Designing a minibinder against an Asgard ArsR family regulator

The binder covers a mostly polar surface on an ArsR family transcriptional regulator from the Asgard group: a serine-rich helix, part of a neighboring helix, and a nearby loop and strand bearing positive charges. Read every binding effect here as a prediction, since the structures and outcomes are computed rather than measured.

Target sequence: MAKIFEYMLNHSHISPGKRKVMEPINLTESDIEELSKVFQTLSDPSRLRIIEILTQDENITVSEIAERVNLSVSSVSHQLSKLKDRGFVGAKKIGRKAIYRVKDDCIYSILRRATVHVRDQ

Starting binder, 73 residues: MKTITKEQAEEIAKELVEMVKEGDKKLDVIHAAIYYIKEIFGISSDDDEKFEKNAAALDKYAQEIYDIALANQ

Backbone model:
Amino acid sequence: MAKIFEYMLNHSHISPGKRKVMEPINLTESDIEELSKVFQTLSDPSRLRIIEILTQDENITVSEIAERVNLSVSSVSHQLSKLKDRGFVGAKKIGRKAIYRVKDDCIYSILRRATVHVRDQ
Amino acid sequence: MKTITKEQAEEIAKELVEMVKEGDKKLDVIHAAIYYIKEIFGISSDDDEKFEKNAAALDKYAQEIYDIALANQ
């Protein structure tokens, strides 16, 4: 990596002055509040581990998640309810059981890109 | 700390007897009981303080409800 990076700096064919332009982000106060809630929700290590498990197993029950993360069923259930109300996961009831899954690609993509960032540090 | 009456516990247990008869895992029955208890306690997903204050009660009553359902199968 260091050798390849140094080569690219010395032998770059990218035109001088041409670089990736970051488009401005324009946030309302409402956007700031809602984004803050999203990241606050994702900041808990236990919730991150729960999301990870849901990406790996689409048919896992709350009790099975609790066993895997070694937390009480009440704690996992509460954290999943928070994730559901924030739109991170969906739930379907099969009988008296709830099956959770990651709801949309946006949160999944956020976590994947954040993982790349963390690994590049 | 929130509580559940004996009558409430028995009513919830009746709802769960079929899970026990069908051989569902204990923790799956416990999870179902917690769902009913959270409704009675009024614990919303955004109220971490209320959840933390009542977490021990949730676990205690869920176990009691499971025991009642197990005895009534």

The serine-rich helix runs from the target's Val73 to Arg86, the neighboring helix carries Val62, Ser63 and Glu67, and Arg96 and Lys97 lie further along the chain. Each step makes one change to the parent sequence, the best design so far.

Step 1. Per the model, F51T probably impairs recognition of the target severely. In the parent, Phe51 of binder helix 3 lies against the target's Ser74, Ser75 and His78. Threonine yields no reliable complex, perhaps because its short side chain cannot cover that patch. Phe51 stays.

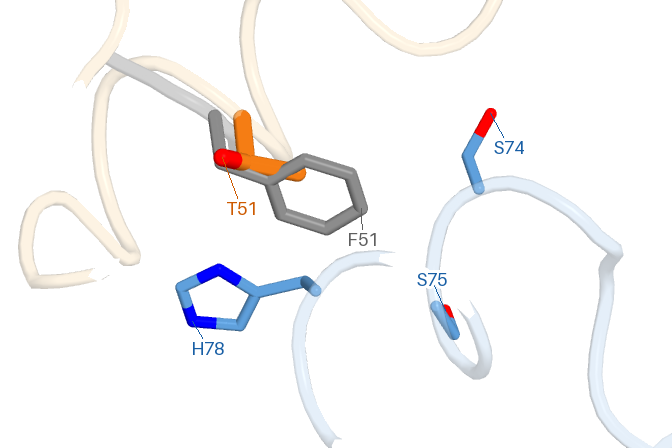
F51T beside target Ser74, Ser75 and His78, with the old side chain gray, the new one orange and target residues blue. In every panel, a dashed line is a polar contact in that particular model; only those that persist from model to model count as bonds in the text.

Step 2. The L27R variant is predicted to bind far less tightly than the parent sequence. Leu27, in binder helix 2, touches the target's Glu67 and Val73. Arginine might seem a partner for the glutamate, but no dependable binding mode emerges, suggesting that it is too bulky here. The change is dropped.

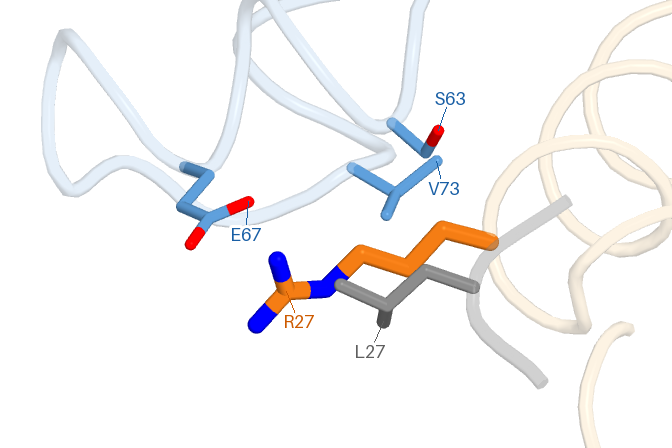
L27R with target Ser63, Glu67 and Val73.

Step 3. The K25R variant's predicted grip is about as tight as before. This binder loop position trades a salt bridge to the target's Glu64 for one to Glu67, so either positive side chain apparently finds an acidic partner. The parent keeps lysine.

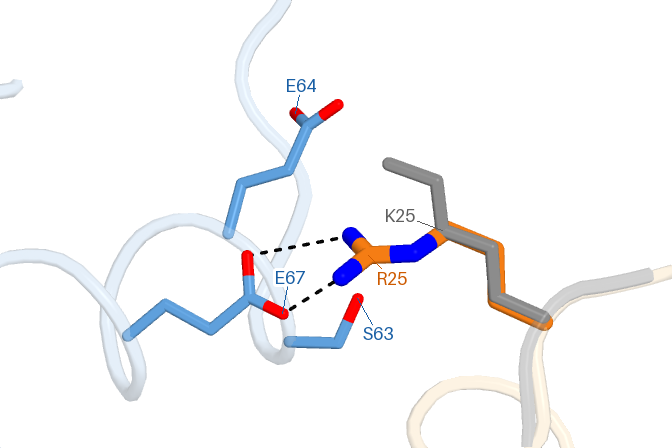
K25R with target Ser63, Glu64 and Glu67.

Step 4. The K38N variant is expected to engage the target more strongly than the parent sequence. Lys38, in binder helix 2, only grazes the target's Ser77, His78 and Ser81. Asparagine makes no lasting contact, and binder Ser45 stops packing against target Asp85. The contacts do not explain the gain, though shedding a poorly paired charge may help. K38N is carried forward.

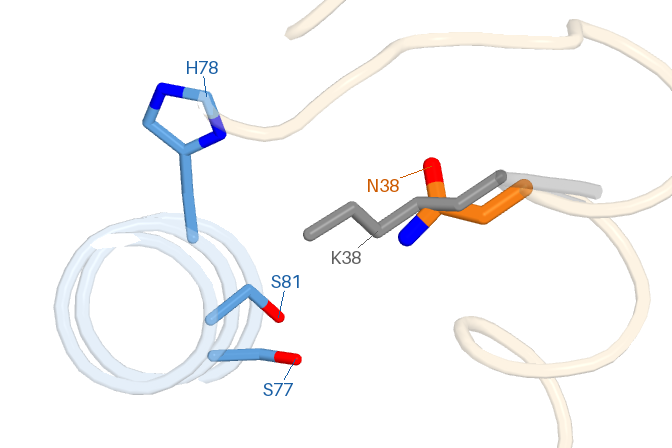
K38N with target Ser77, His78 and Ser81.

Step 5. Modeled binding after D47M is far worse than that of the parent sequence. Asp47, in a binder loop, merely brushes the target's His78, yet methionine leaves the complex uncertain. The aspartate may shape the loop or complement nearby positive charge, and it stays.

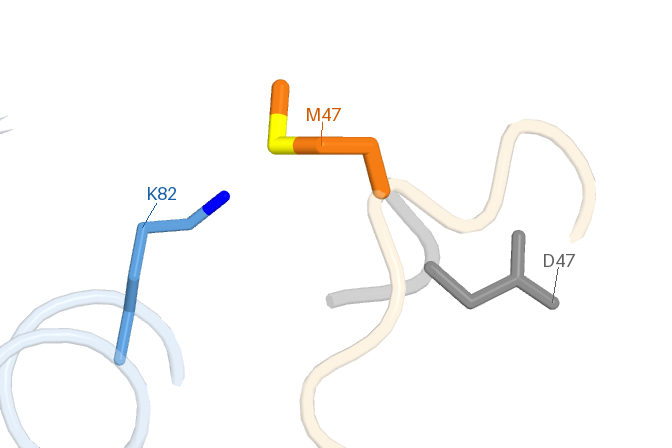
D47M laid onto the earlier design's pose, with target Lys82.

Step 6. Per the model, D59L probably impairs recognition greatly. Asp59, in binder helix 3, hydrogen-bonds to the target's Ser74. Leucine is similar in size but cannot make that bond, which may be why no convincing complex forms. The change is discarded.

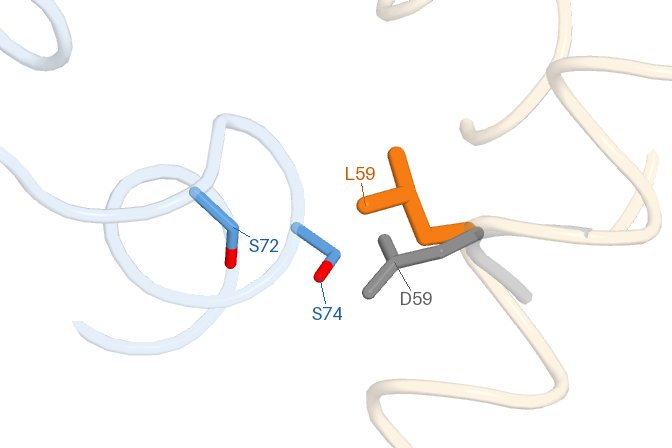
D59L laid onto the earlier design's pose, with target Ser72 and Ser74.

Step 7. The S45Y variant is predicted to bind less tightly than the parent sequence. The binder's loop residue Ser45 sits against target Ser81 and Lys82 and hydrogen-bonds to Asp85, whereas tyrosine just skims His78. Binder Asp46 loses its salt bridge to target Arg86, while binder Asp48 pairs with target Arg47 but nears the like-charged Asp44. The large ring seems to displace the loop, and serine is retained.

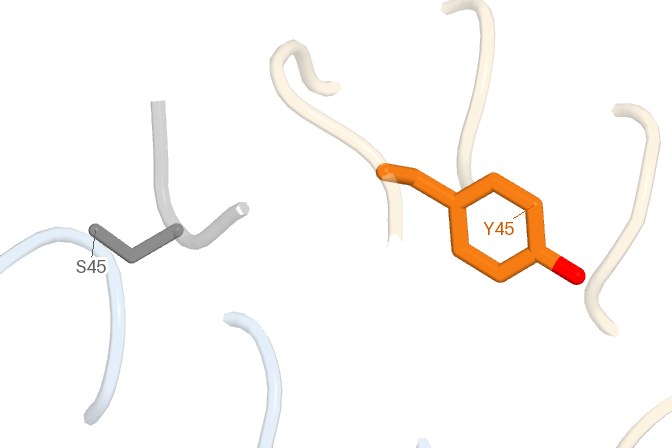
S45Y, with the old binder laid onto the new pose and no target residue close enough to draw.

Step 8. The D28Y variant's computed grip is much looser than before. Asp28, in binder helix 2, hydrogen-bonds to the target's Ser63 and forms a salt bridge with Lys97. Tyrosine gives no trustworthy placement, plausibly because a neutral ring cannot replace a compact carboxylate. Asp28 remains.

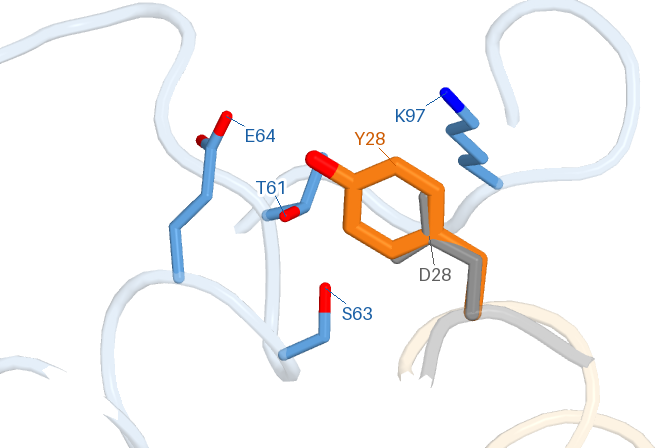
D28Y laid onto the earlier design's pose, with target Thr61, Ser63, Glu64 and Lys97.

Step 9. The L27A variant is expected to engage the target more strongly than the parent sequence. Alanine gives up leucine's contacts with target Glu67 and Val73 and rests on Ser63. The binder's Asp24 now meets target Lys97, its Lys25 meets Ser63, and its Asp28 hydrogen-bonds to the backbone of Val62. Binder Asp28 loses its salt bridge to Lys97, and binder His31 leaves Val73. Together with step 2, this suggests that a small side chain lets helix 2 settle closer. L27A is adopted.

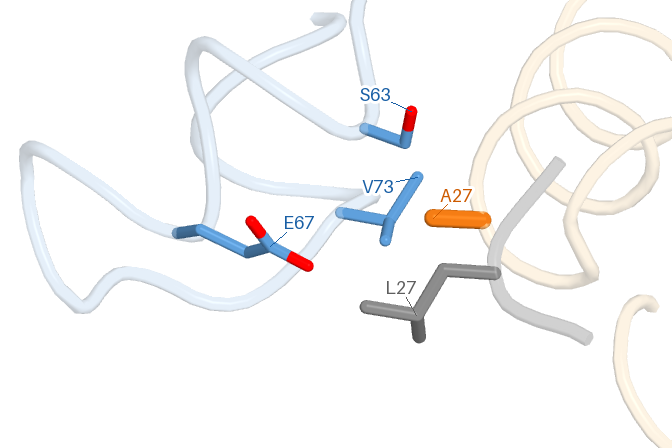
L27A with target Ser63, Glu67 and Val73.

Step 10. Predicted binding after M19S is far worse than that of the parent sequence. Met19, in binder helix 1, lies along the target's Arg96 and Lys97, but serine reaches only Arg96. Binder Glu22 and Asp24 gain contacts with that arginine, while binder Ile34 loses target Val73. Methionine stays, its length probably suiting the hydrocarbon stems of these basic residues.

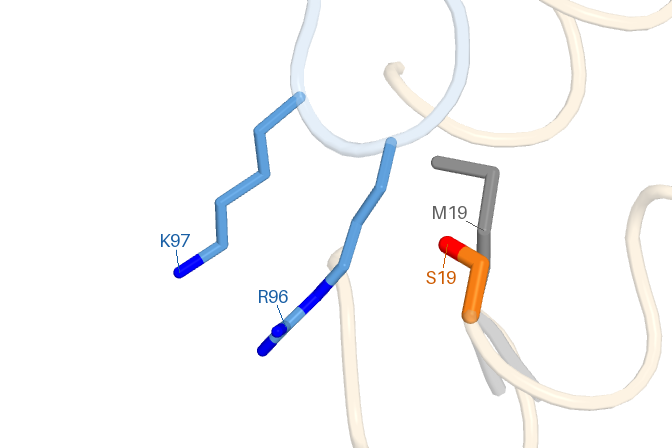
M19S with target Arg96 and Lys97.

Step 11. Per the model, D28H probably impairs recognition sharply. Binder Asp28 now hydrogen-bonds to the backbone of target Val62 and Ser63 and to the Ser63 side chain. Histidine, like tyrosine, produces no credible complex. Backbone NH groups likely prefer a small, negative acceptor, and aspartate is kept.

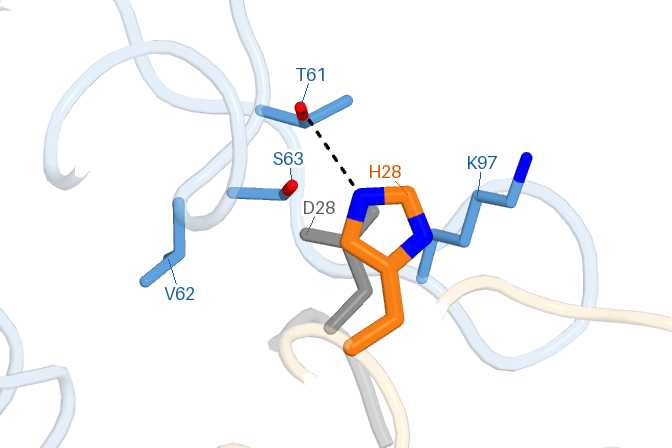
D28H with target Thr61, Val62, Ser63 and Lys97.

Step 12. The D48T variant is predicted to bind much less tightly than the parent sequence. Asp48, in binder helix 3, hydrogen-bonds to the target's His78 and pairs with Lys82. With threonine the binder has no well-defined position, presumably because a hydroxyl cannot supply the salt bridge. The change is dropped.

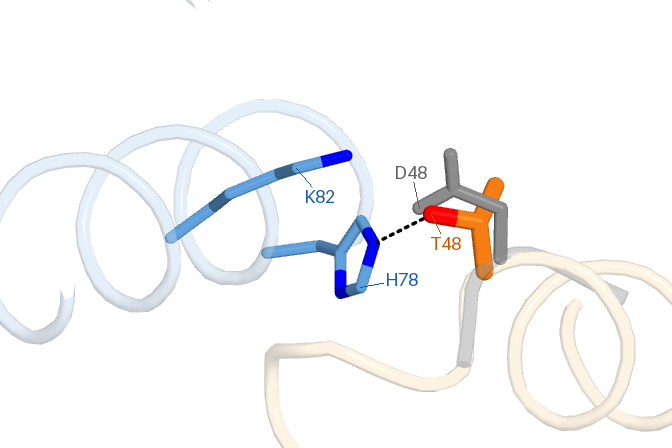
D48T with target His78 and Lys82.

Step 13. The D59E variant's modeled grip is far looser than before. Glutamate keeps the hydrogen bond to target Ser74 and adds packing there, while binder Asp28 loses its packing on target Ser63. The contacts hardly explain so large a loss. Taken with step 6, it suggests that both aspartate's polarity and its short reach matter. Asp59 stays.

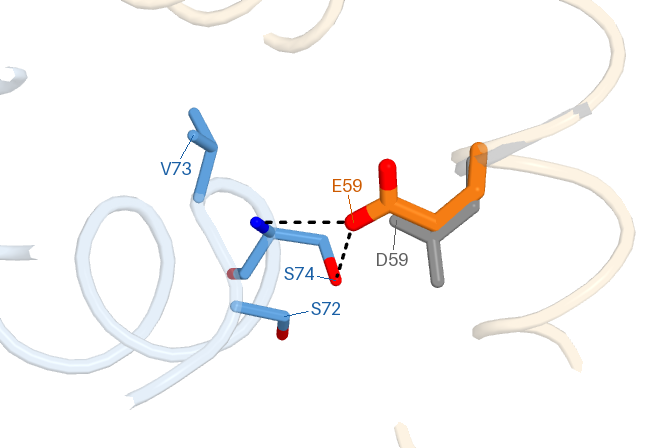
D59E with target Ser72, Val73 and Ser74.

Step 14. The F51M variant is expected to engage the target far less strongly than the parent sequence. Replacing the binder's ring over target Ser74, Ser75 and His78 again leaves the complex unresolved. Since flexible, nonpolar methionine fares poorly as threonine does, a flat aromatic face seems important. Phe51 is retained.

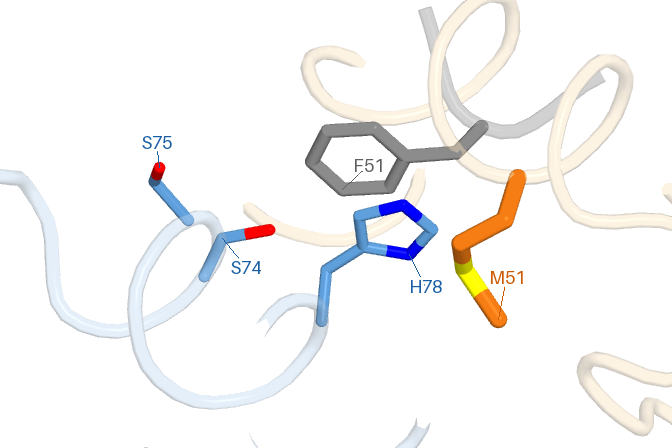
F51M with target Ser74, Ser75 and His78.

Step 15. Computed binding after E39P is better than that of the parent sequence. Neither residue at this position in binder helix 2 holds a contact with the target, and binder His31 loses its packing on target Tyr100. Proline may alter the local backbone, but the contacts offer no explanation. E39P is carried forward.

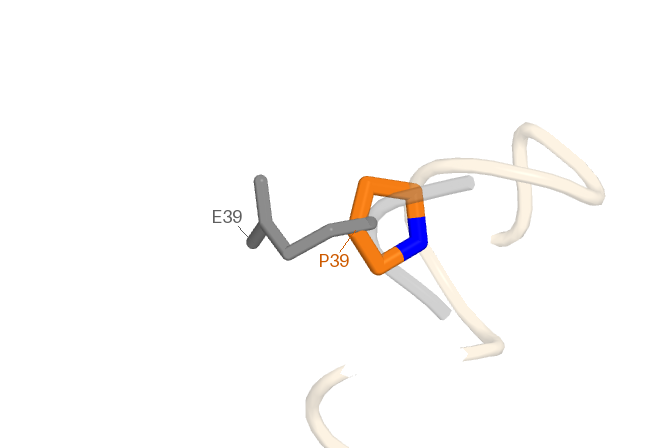
E39P, with no target residue close enough to draw.

Step 16. Per the model, S44G probably impairs recognition. Serine and glycine in this binder loop both make only glancing contact with target His78. Binder His31 regains target Tyr100, but binder Ser45 loses a backbone hydrogen bond to target Lys82. Glycine may make the loop too flexible, and Ser44 stays.

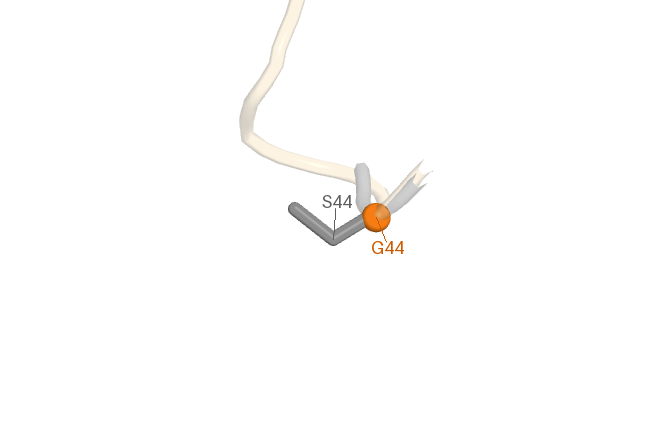
S44G, with no target residue close enough to draw.

Step 17. The I30M variant is predicted to bind more tightly than the parent sequence. Both side chains reach from binder helix 2 to the target's Val73. With methionine, helix 3 gains contacts at target Ser74: binder Ala55 hydrogen-bonds through its backbone, Leu58 packs there, and Asp59 bonds to the serine's backbone. An unbranched side chain may let the helices seat better. I30M is adopted.

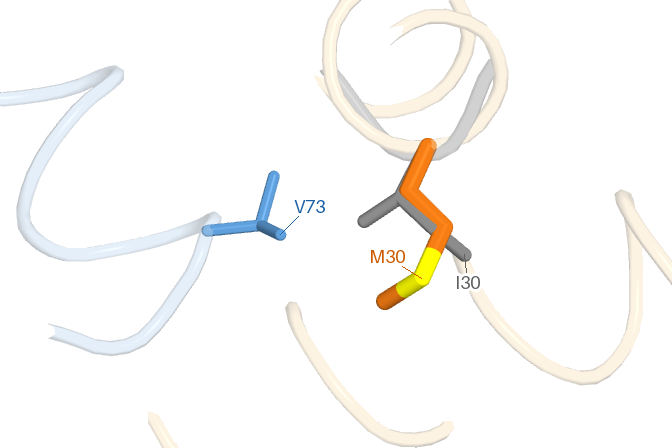
I30M with target Val73.

The best design carries L27A+I30M+K38N+E39P. It is predicted to bind far better than the starting binder, with a confidently modeled interface.

Final sequence: MKTITKEQAEEIAKELVEMVKEGDKKADVMHAAIYYINPIFGISSDDDEKFEKNAAALDKYAQEIYDIALANQ

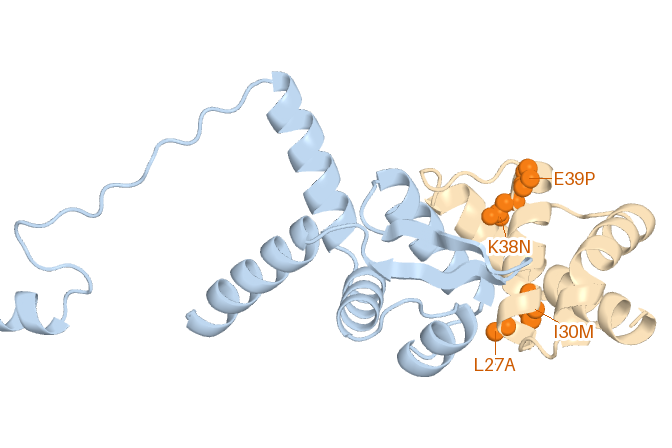
The whole final complex, with the target pale blue, the binder pale orange and side chains that differ from the start as orange spheres.

For this target, the predictions favor short acidic side chains at the polar anchors: binder Asp28 at target Val62 and Ser63, Asp59 at Ser74, and Asp48 at His78 and Lys82. They favor nonpolar cover from the binder's aromatic Phe51 over Ser74, Ser75 and His78, Met19 along Arg96 and Lys97, and Met30 on Val73, with a small Ala27 against Ser63. The binder loop from Ser44 to Asp47 does best unchanged, holding Ser45 near target Asp85 and Asp46 near Arg86. Binder position 25 accepts lysine or arginine, while Asn38 and Pro39 are favored for unclear reasons.

The predictions argue against bulk at binder positions 27, 28 and 45, neutral replacements for Asp28, Asp47, Asp48 or Asp59, a longer acid at 59, glycine at 44, a short side chain at 19, and loss of the ring at 51.